Student: A helix in the H15 domain of Arabidopsis thaliana HMG-Y-related protein A presents a tyrosine, with a pair of lysines about two turns along. That domain is our target, and the binder is an antibody Fv, numbered sequentially along each chain.

Target: SLPPYPQMIMEAIESLNDKNGCNKTTIAKHIESTQQTLPPSHMTLLSYHLNQMKKTGQLIMVKNNYMKPD

Starting design: VH: QVQLVESGGGVVRPGRSLRLSCAASGFTSSSYLQNWVRQAPGKGLEWVAYILIGDGNKYYRDSVKGRFTISRDDSKNTLYLQMNSLRTEDTAVYYCARMGNSYDDDGRDSFGMDVWGLGTTVTVSS VL: DIVMTQSPLSLSVTPGEPASISCRSSQSLIDEDGNDDLDWYLQKPGHSPQLLIYLVSERASGVPDRFSGSGSGTEYTLKISRVEAEDVGVYYCMQLESKKITFGQGTKLEIK

Predicted structure:
Amino acid sequence: SLPPYPQMIMEAIESLNDKNGCNKTTIAKHIESTQQTLPPSHMTLLSYHLNQMKKTGQLIMVKNNYMKPD
Amino acid sequence: QVQLVESGGGVVRPGRSLRLSCAASGFTSSSYLQNWVRQAPGKGLEWVAYILIGDGNKYYRDSVKGRFTISRDDSKNTLYLQMNSLRTEDTAVYYCARMGNSYDDDGRDSFGMDVWGLGTTVTVSS
Amino acid sequence: DIVMTQSPLSLSVTPGEPASISCRSSQSLIDEDGNDDLDWYLQKPGHSPQLLIYLVSERASGVPDRFSGSGSGTEYTLKISRVEAEDVGVYYCMQLESKKITFGQGTKLEIK
């Protein structure tokens, strides 16, 4: 089954390891490349969780790129 | 099958400490943001703290900062709340609750606090 | 901190009749992208809370379609189109913003 979206998002950011962070499209494509099937609502779920993770302090967003806070 | 079970509540005098536990089954605790929420007798719900996924940061309501510590032991799949310097206003039923973050085949996309434990009662009295 | 104020604090409803519960926030819940997020929870007598509505208007899995949520900014409403006996309990709105969570004070719904 599909891992939780926050877990997949963190894995994508860590795996891509871009010092400037990753935008939503890049994160989405990484998840698509590592998972065999995705729900029809994949982009909606991704957007929701990125926003929630920003609100909770799990991630920060700088110029449309998501990254772990310092 | 997904379940949270709290324990560790009791009756203590002001100034003492208690540690609450919340054992998770059916899911991996560290993959979810998890909360402690309390409810004083006859009162409403009050958020206490949450811990982010992994070894993520911890956030607290102001009235418990410096006295309470939320933590997680991945080897036991268990969330904790260490409560020090207890006060009578800390008297409540304490629930643990996870923040939903998964899609499933039942259409149960769970984005809010989708699984709650049954609660454990803490009474602080002189 | 954001204060969530519910009204009414209690209501008594004849089975089959509609009910409406209001939740007002002390600050706008709309983020910089134009989205807002507010949850509703029900705590039935003797039970733990359960999620009803997330993202203002989305029903959680297994929640009957007689429950609906609406609102934006500072004012939000939970409606039950036809109240049933199983709907009794205390309803709470909840928000998460800036790493803090706040619940409304609760609205008790009873059958008369």

What surrounds that tyrosine?

Tutor: Every structure and outcome here is computed, with no binding measurements behind it. Target Tyr48 lies against heavy Phe111 and light Leu55. Acidic light residues meet target Lys54 and Lys55, while heavy CDR2 covers target Thr56 and Gln58.

Student: What happens with heavy Phe111→Leu?

Tutor: The phenylalanine rests on target Leu45 and Tyr48. Predicted binding is reduced. Leucine keeps both partners and reaches target His49, but hydrogen bonds from heavy Ser31 to target Gln7 and from the heavy Ile53 backbone to target Gln58 disappear. In this setting, the cost may lie away from the substitution.

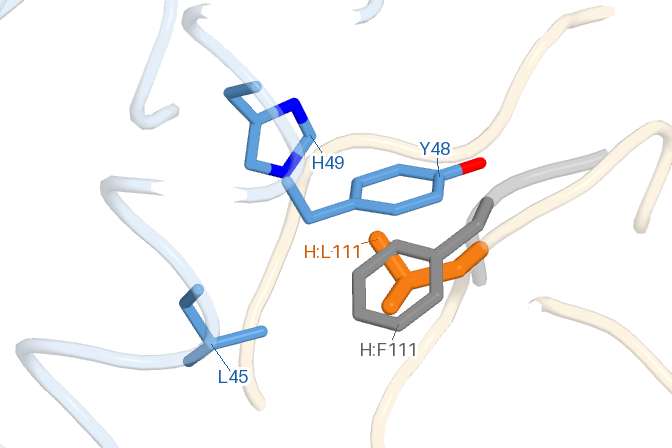
Heavy Phe111→Leu, with the old side chain gray, the new one orange, and target Leu45, Tyr48 and His49 blue. Throughout, dashed lines are the polar contacts of just the one model drawn; the text counts only contacts that most of the models share.

Student: And heavy Leu33→Arg, in CDR1?

Tutor: The leucine touches target Thr56. The calculation disfavors the design and cannot place the arginine reliably. A long, charged side chain may be hard to accommodate among these particular neighbors.

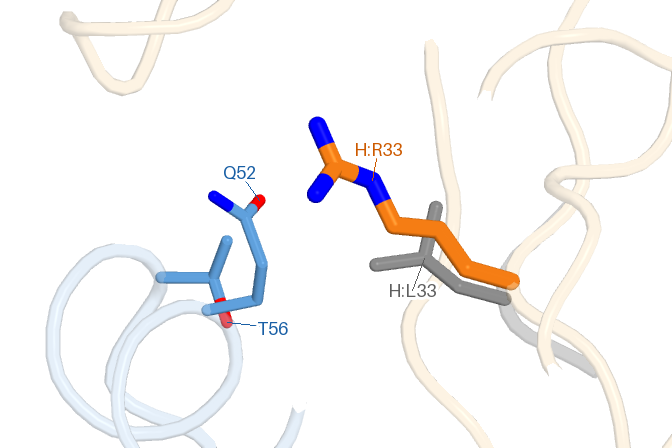
Heavy Leu33→Arg with target Gln52 and Thr56.

Student: What about combining heavy Leu52→Gln and Ser102→Leu with light Glu32→Gln and Glu97→Asp?

Tutor: Heavy Leu52 covers target Thr56 and Gln58, and heavy Ser102 grazes target Pro4. Light Glu32 and Glu97 form salt bridges with target Lys54 and Lys55, respectively. The predicted loss is large. No dependable arrangement emerges, and the blame cannot be assigned to any one substitution.

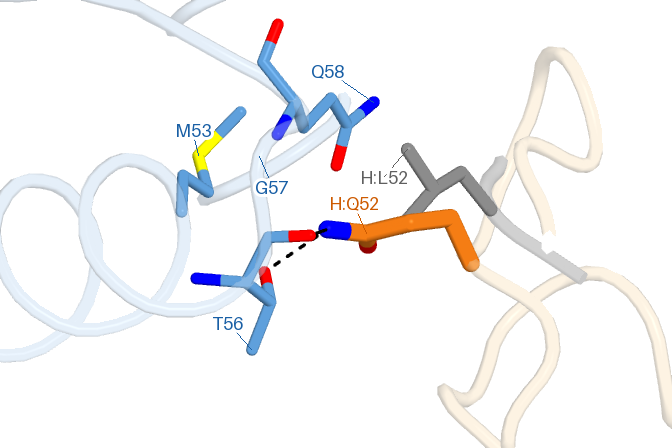
Heavy Leu52→Gln with target Met53, Thr56, Gly57 and Gln58.

Student: How does light Lys99→Thr fare?

Tutor: This CDR3 lysine lies along target Thr56 and Gly57, and its backbone hydrogen-bonds to that of target Lys55. Predicted affinity is much lower, and the new contacts are uncertain. Threonine is short and branches near the backbone, so it may both lose packing and disturb the loop.

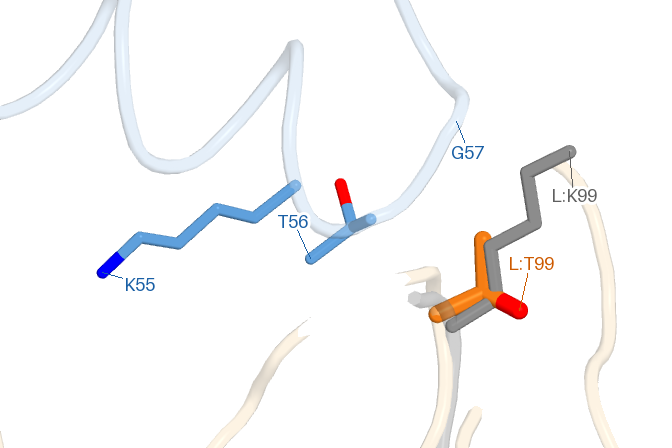
Light Lys99→Thr with target Lys55, Thr56 and Gly57.

Student: What does heavy Ile53→Leu do?

Tutor: This CDR2 isoleucine contacts target Pro6 and Gln58, and its backbone hydrogen-bonds to the latter. The design is probably inferior by the score. Leucine keeps only the packing against Gln58, which suggests that shape matters even at equal size.

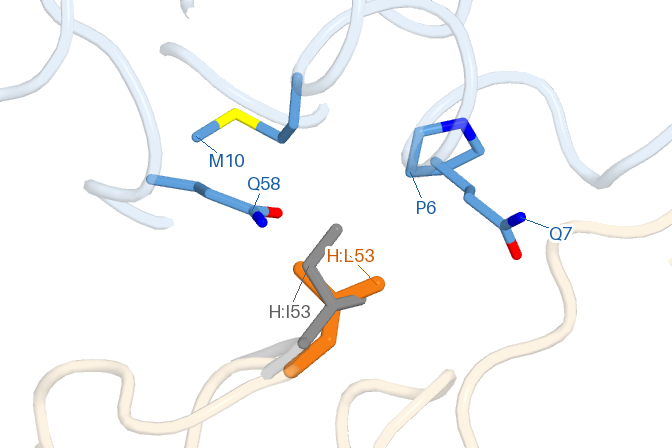
Heavy Ile53→Leu with target Pro6, Gln7, Met10 and Gln58.

Student: And light Asp31→Val?

Tutor: The aspartate, in CDR1, hydrogen-bonds to target Asn51. There is a predicted loss, with no trustworthy placement for valine. Its side chain cannot hydrogen-bond and carries no charge to complement the nearby target lysines, which may explain the result.

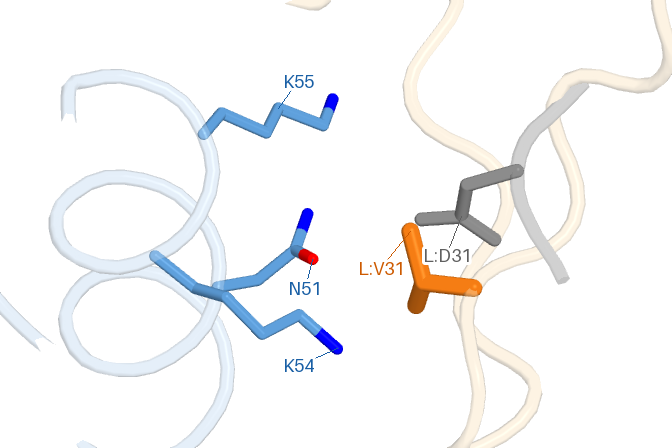
Light Asp31→Val with target Asn51, Lys54 and Lys55.

Student: What about heavy Leu52→Thr?

Tutor: This replaces the leucine lying over target Thr56 and Gln58. Predicted binding is greatly reduced. The new geometry is unresolved, but a shorter, more polar side chain plausibly fails to cover that surface.

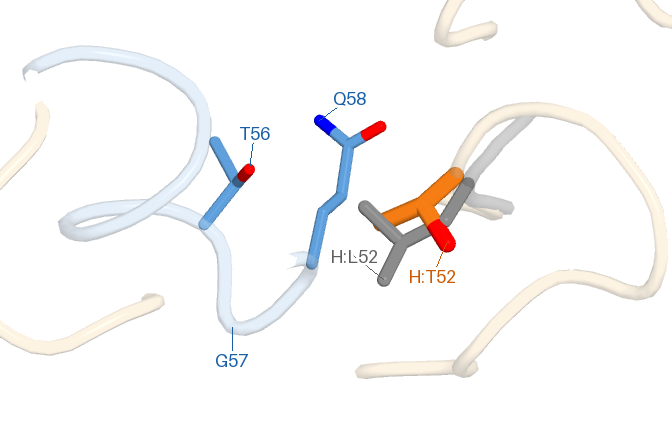
Heavy Leu52→Thr with target Thr56, Gly57 and Gln58.

Student: What comes of heavy Met99→His, in CDR3?

Tutor: The methionine only brushes target Gln52. Predicted binding is essentially unchanged, so methionine stays. Histidine makes no lasting target contact, and contacts gained elsewhere may offset those lost.

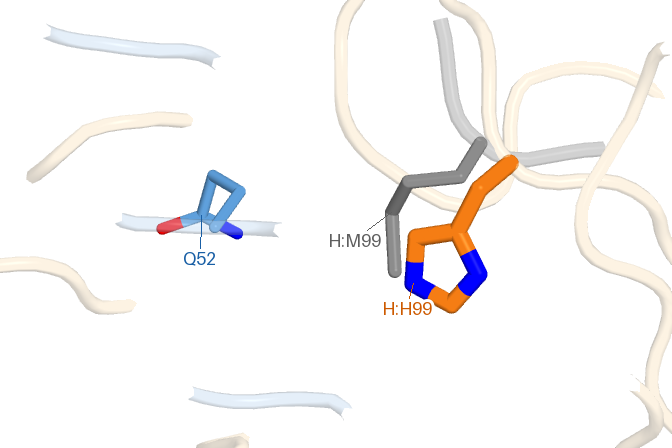
Heavy Met99→His with target Gln52.

Student: And heavy Ile53→Thr?

Tutor: Here again the isoleucine spans target Pro6 and Gln58. The calculation strongly disfavors the design and leaves its contacts in doubt. Threonine keeps the branching but is smaller and polar, so branching alone seems insufficient.

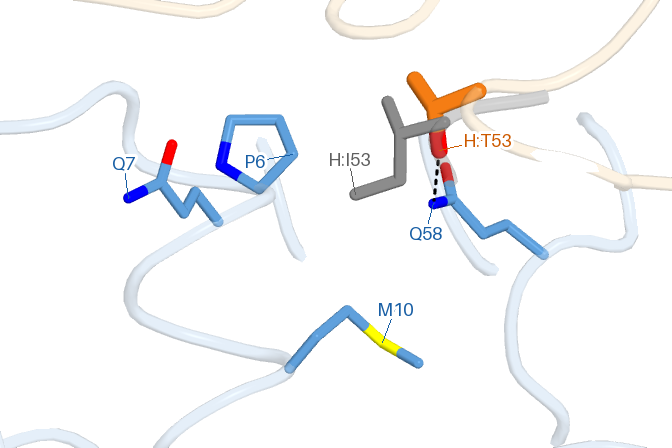
Heavy Ile53→Thr with target Pro6, Gln7, Met10 and Gln58.

Student: How about heavy Ile53→His?

Tutor: Against the same isoleucine, predicted affinity is probably lower. Histidine touches target Pro6 and hydrogen-bonds to target Gln58, but target Thr56 loses its packing with heavy Leu33 and its hydrogen bond with heavy Tyr50. Fitting the ring may unsettle those neighbors, despite new contacts elsewhere.

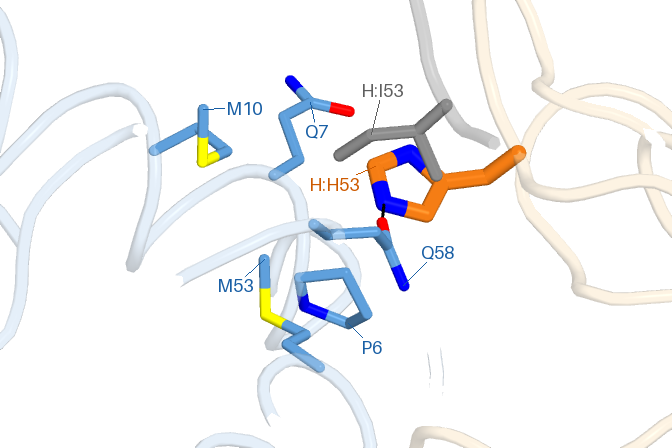
Heavy Ile53→His with target Pro6, Gln7, Met10, Met53 and Gln58.

Student: What happens with heavy Ser102→Gly?

Tutor: This CDR3 serine has only a glancing contact with target Pro4. Predicted binding is improved, and the design becomes the parent sequence. Glycine merely grazes target Leu45, but the binder shifts. Heavy Tyr103 now lies against target Tyr5 and hydrogen-bonds to its backbone, while heavy Tyr59 replaces heavy Tyr50 in bonding to the target Thr56 backbone. Glycine's flexibility may let the loop settle differently.

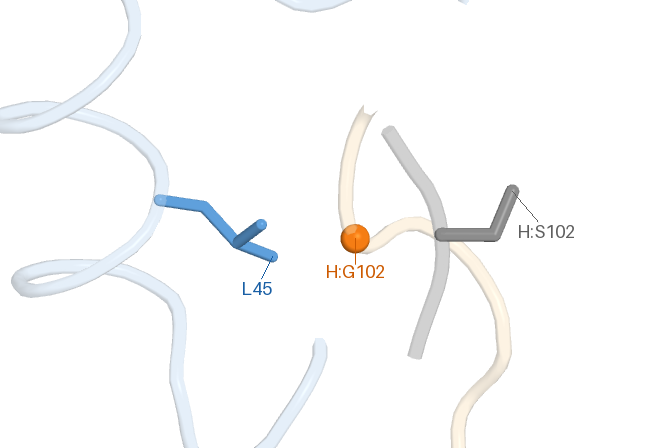
Heavy Ser102→Gly with target Leu45, the old binder overlaid on the new pose.

Student: On that parent sequence, what does heavy Phe111→Val do?

Tutor: The ring still sits against target Leu45 and Tyr48. The substitution brings a predicted gain and is carried forward. Valine keeps only Tyr48, while heavy Asn101 gains contacts with target Pro4 and Pro6 and a backbone hydrogen bond to target Tyr5. The benefit may come from CDR3 rearranging. Smaller is not automatically better, given leucine's result in the starting design.

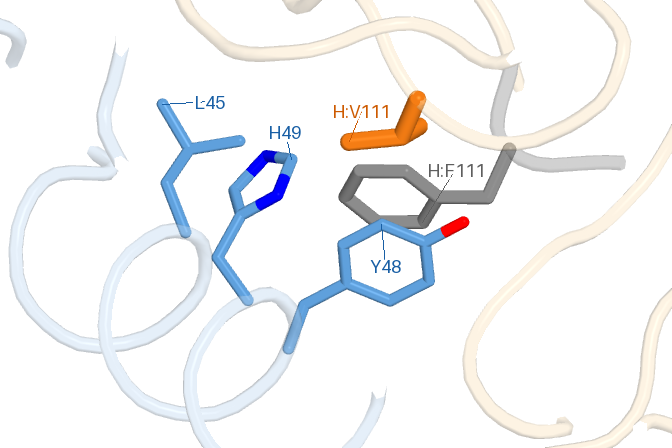
Heavy Phe111→Val with target Leu45, Tyr48 and His49.

Student: What about heavy Leu33→Arg, Asn57→Arg, Tyr59→His and Val111→Leu together?

Tutor: In the parent sequence, heavy Leu33 and Tyr59 just reach target Thr56, heavy Asn57 has no regular target partner, and heavy Val111 touches target Tyr48. The combination is superior by the score, and all four substitutions are kept.

The binder shifts again. Heavy Arg33 hydrogen-bonds to target Gln52, heavy Arg57 and His59 bond to the backbone of target Gly57 and Thr56, respectively, and heavy Leu111 covers target Leu45 and Tyr48. The new polar groups plausibly suit the target's exposed backbone and amide, but none can be credited alone. Heavy Arg33 and Leu111 are each disfavored singly in the starting design, so context appears to matter.

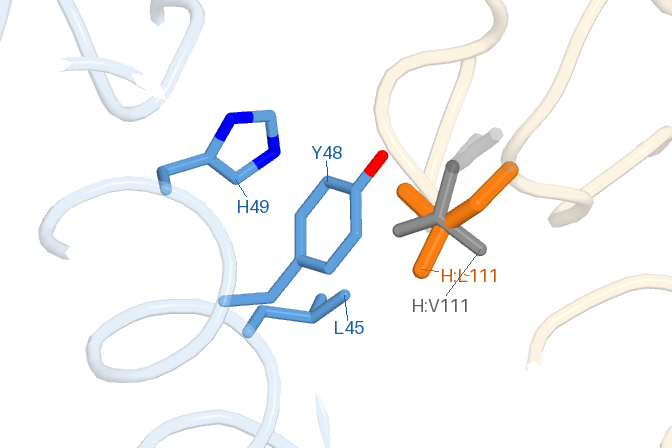
Heavy Val111→Leu with target Leu45, Tyr48 and His49.

Student: And heavy Gln34→Met?

Tutor: This CDR1 glutamine has no consistent contact with the target. Predicted affinity is about level, and the parent sequence stands. Methionine does not engage the target either, which probably explains the indifference.

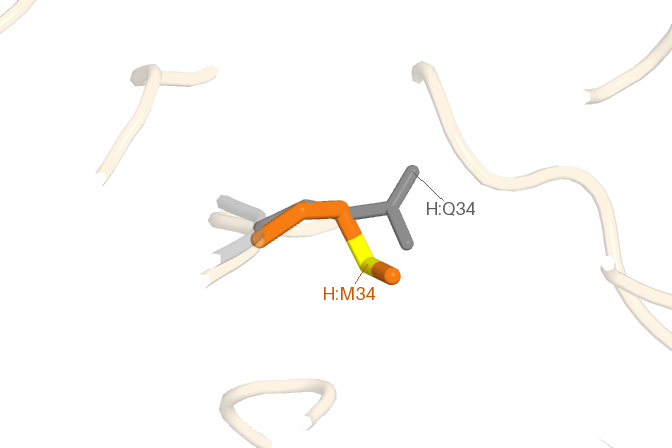
Heavy Gln34→Met, with no target residue close enough to draw.

Student: How does light Ala60→Tyr fare?

Tutor: The alanine, in CDR2, also lacks a stable target contact. The design is favored by the calculation and becomes the parent sequence. Tyrosine finds no target partner itself. Elsewhere, light Asp37 gains packing against target Tyr48, and light Asp33 loses a hydrogen bond to target Asn51. These contacts do not clearly explain the gain.

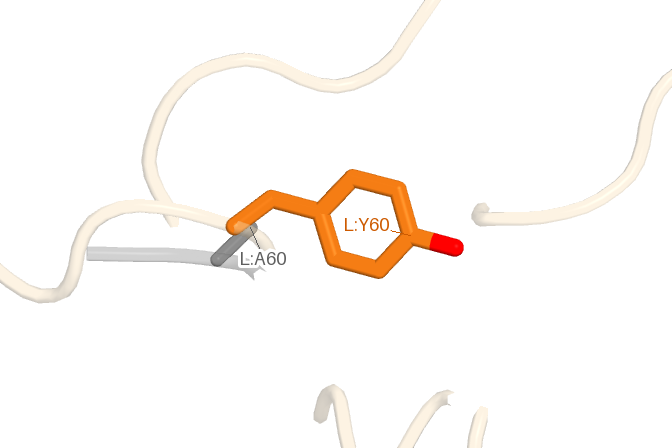
Light Ala60→Tyr, with no target residue near enough to show.

Student: What about light Glu32→Gln by itself?

Tutor: The glutamate forms a salt bridge with target Lys54. Predicted binding is roughly unchanged, so glutamate stays. Glutamine only skims target Lys54 and Met61, while light Asp33 regains its bond to target Asn51. That may compensate, or the salt bridge may contribute little.

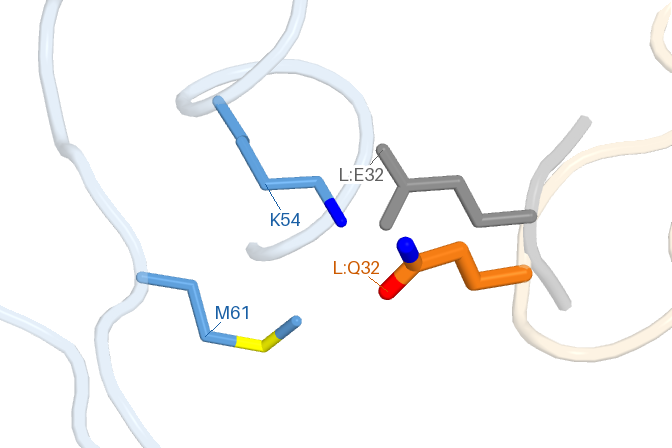
Light Glu32→Gln with target Lys54 and Met61.

Student: Which design ranks highest overall?

Tutor: The one carrying heavy Leu33→Arg, Asn57→Arg, Tyr59→His, Ser102→Gly and Phe111→Leu, with light Ala60→Tyr. Its predicted binding is far better than the starting design's, and its interface is modelled with confidence.

Its sequence: VH: QVQLVESGGGVVRPGRSLRLSCAASGFTSSSYRQNWVRQAPGKGLEWVAYILIGDGRKHYRDSVKGRFTISRDDSKNTLYLQMNSLRTEDTAVYYCARMGNGYDDDGRDSLGMDVWGLGTTVTVSS VL: DIVMTQSPLSLSVTPGEPASISCRSSQSLIDEDGNDDLDWYLQKPGHSPQLLIYLVSERYSGVPDRFSGSGSGTEYTLKISRVEAEDVGVYYCMQLESKKITFGQGTKLEIK

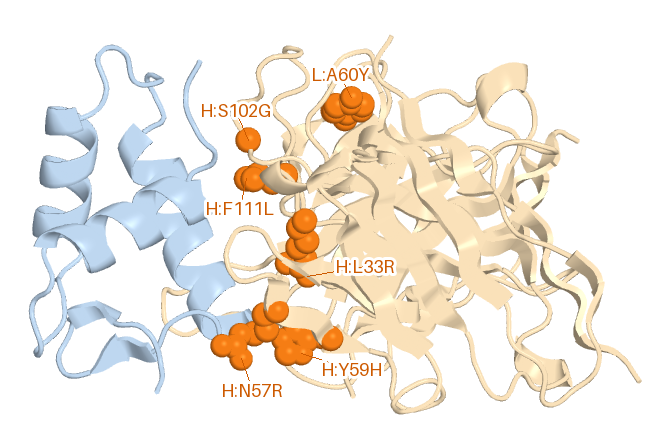
The whole final complex, with the target pale blue, the binder pale orange, and side chains that differ from the start as orange spheres.

Student: So what does this target want from a binder?

Tutor: The predictions favor nonpolar packing bordered by hydrogen bonds. Heavy Leu52 and Ile53 supply aliphatic bulk against target Thr56, Gln58, Pro4 and Pro6. Heavy Leu111 and light Leu55 flank target Tyr48, and the heavy Tyr103 ring meets target Leu2 and Pro39. Around these, heavy Arg33, Arg57 and His59, favored as part of a combination, bond to target Gln52 and the Thr56 and Gly57 backbone.

On the light chain, the favored design offers acidic groups: Asp31 and Glu97 for target Lys55, and Asp37 for target Tyr48 and Gln52. The charge at light position 32 appears dispensable. Heavy Gly102 and light Tyr60 seem to help indirectly.

The predictions argue against threonine at heavy positions 52 and 53 or light position 99, against valine at light position 31, and probably against leucine or histidine at heavy position 53. At heavy positions 33 and 111, the side chain they favor appears to depend on the surrounding loops.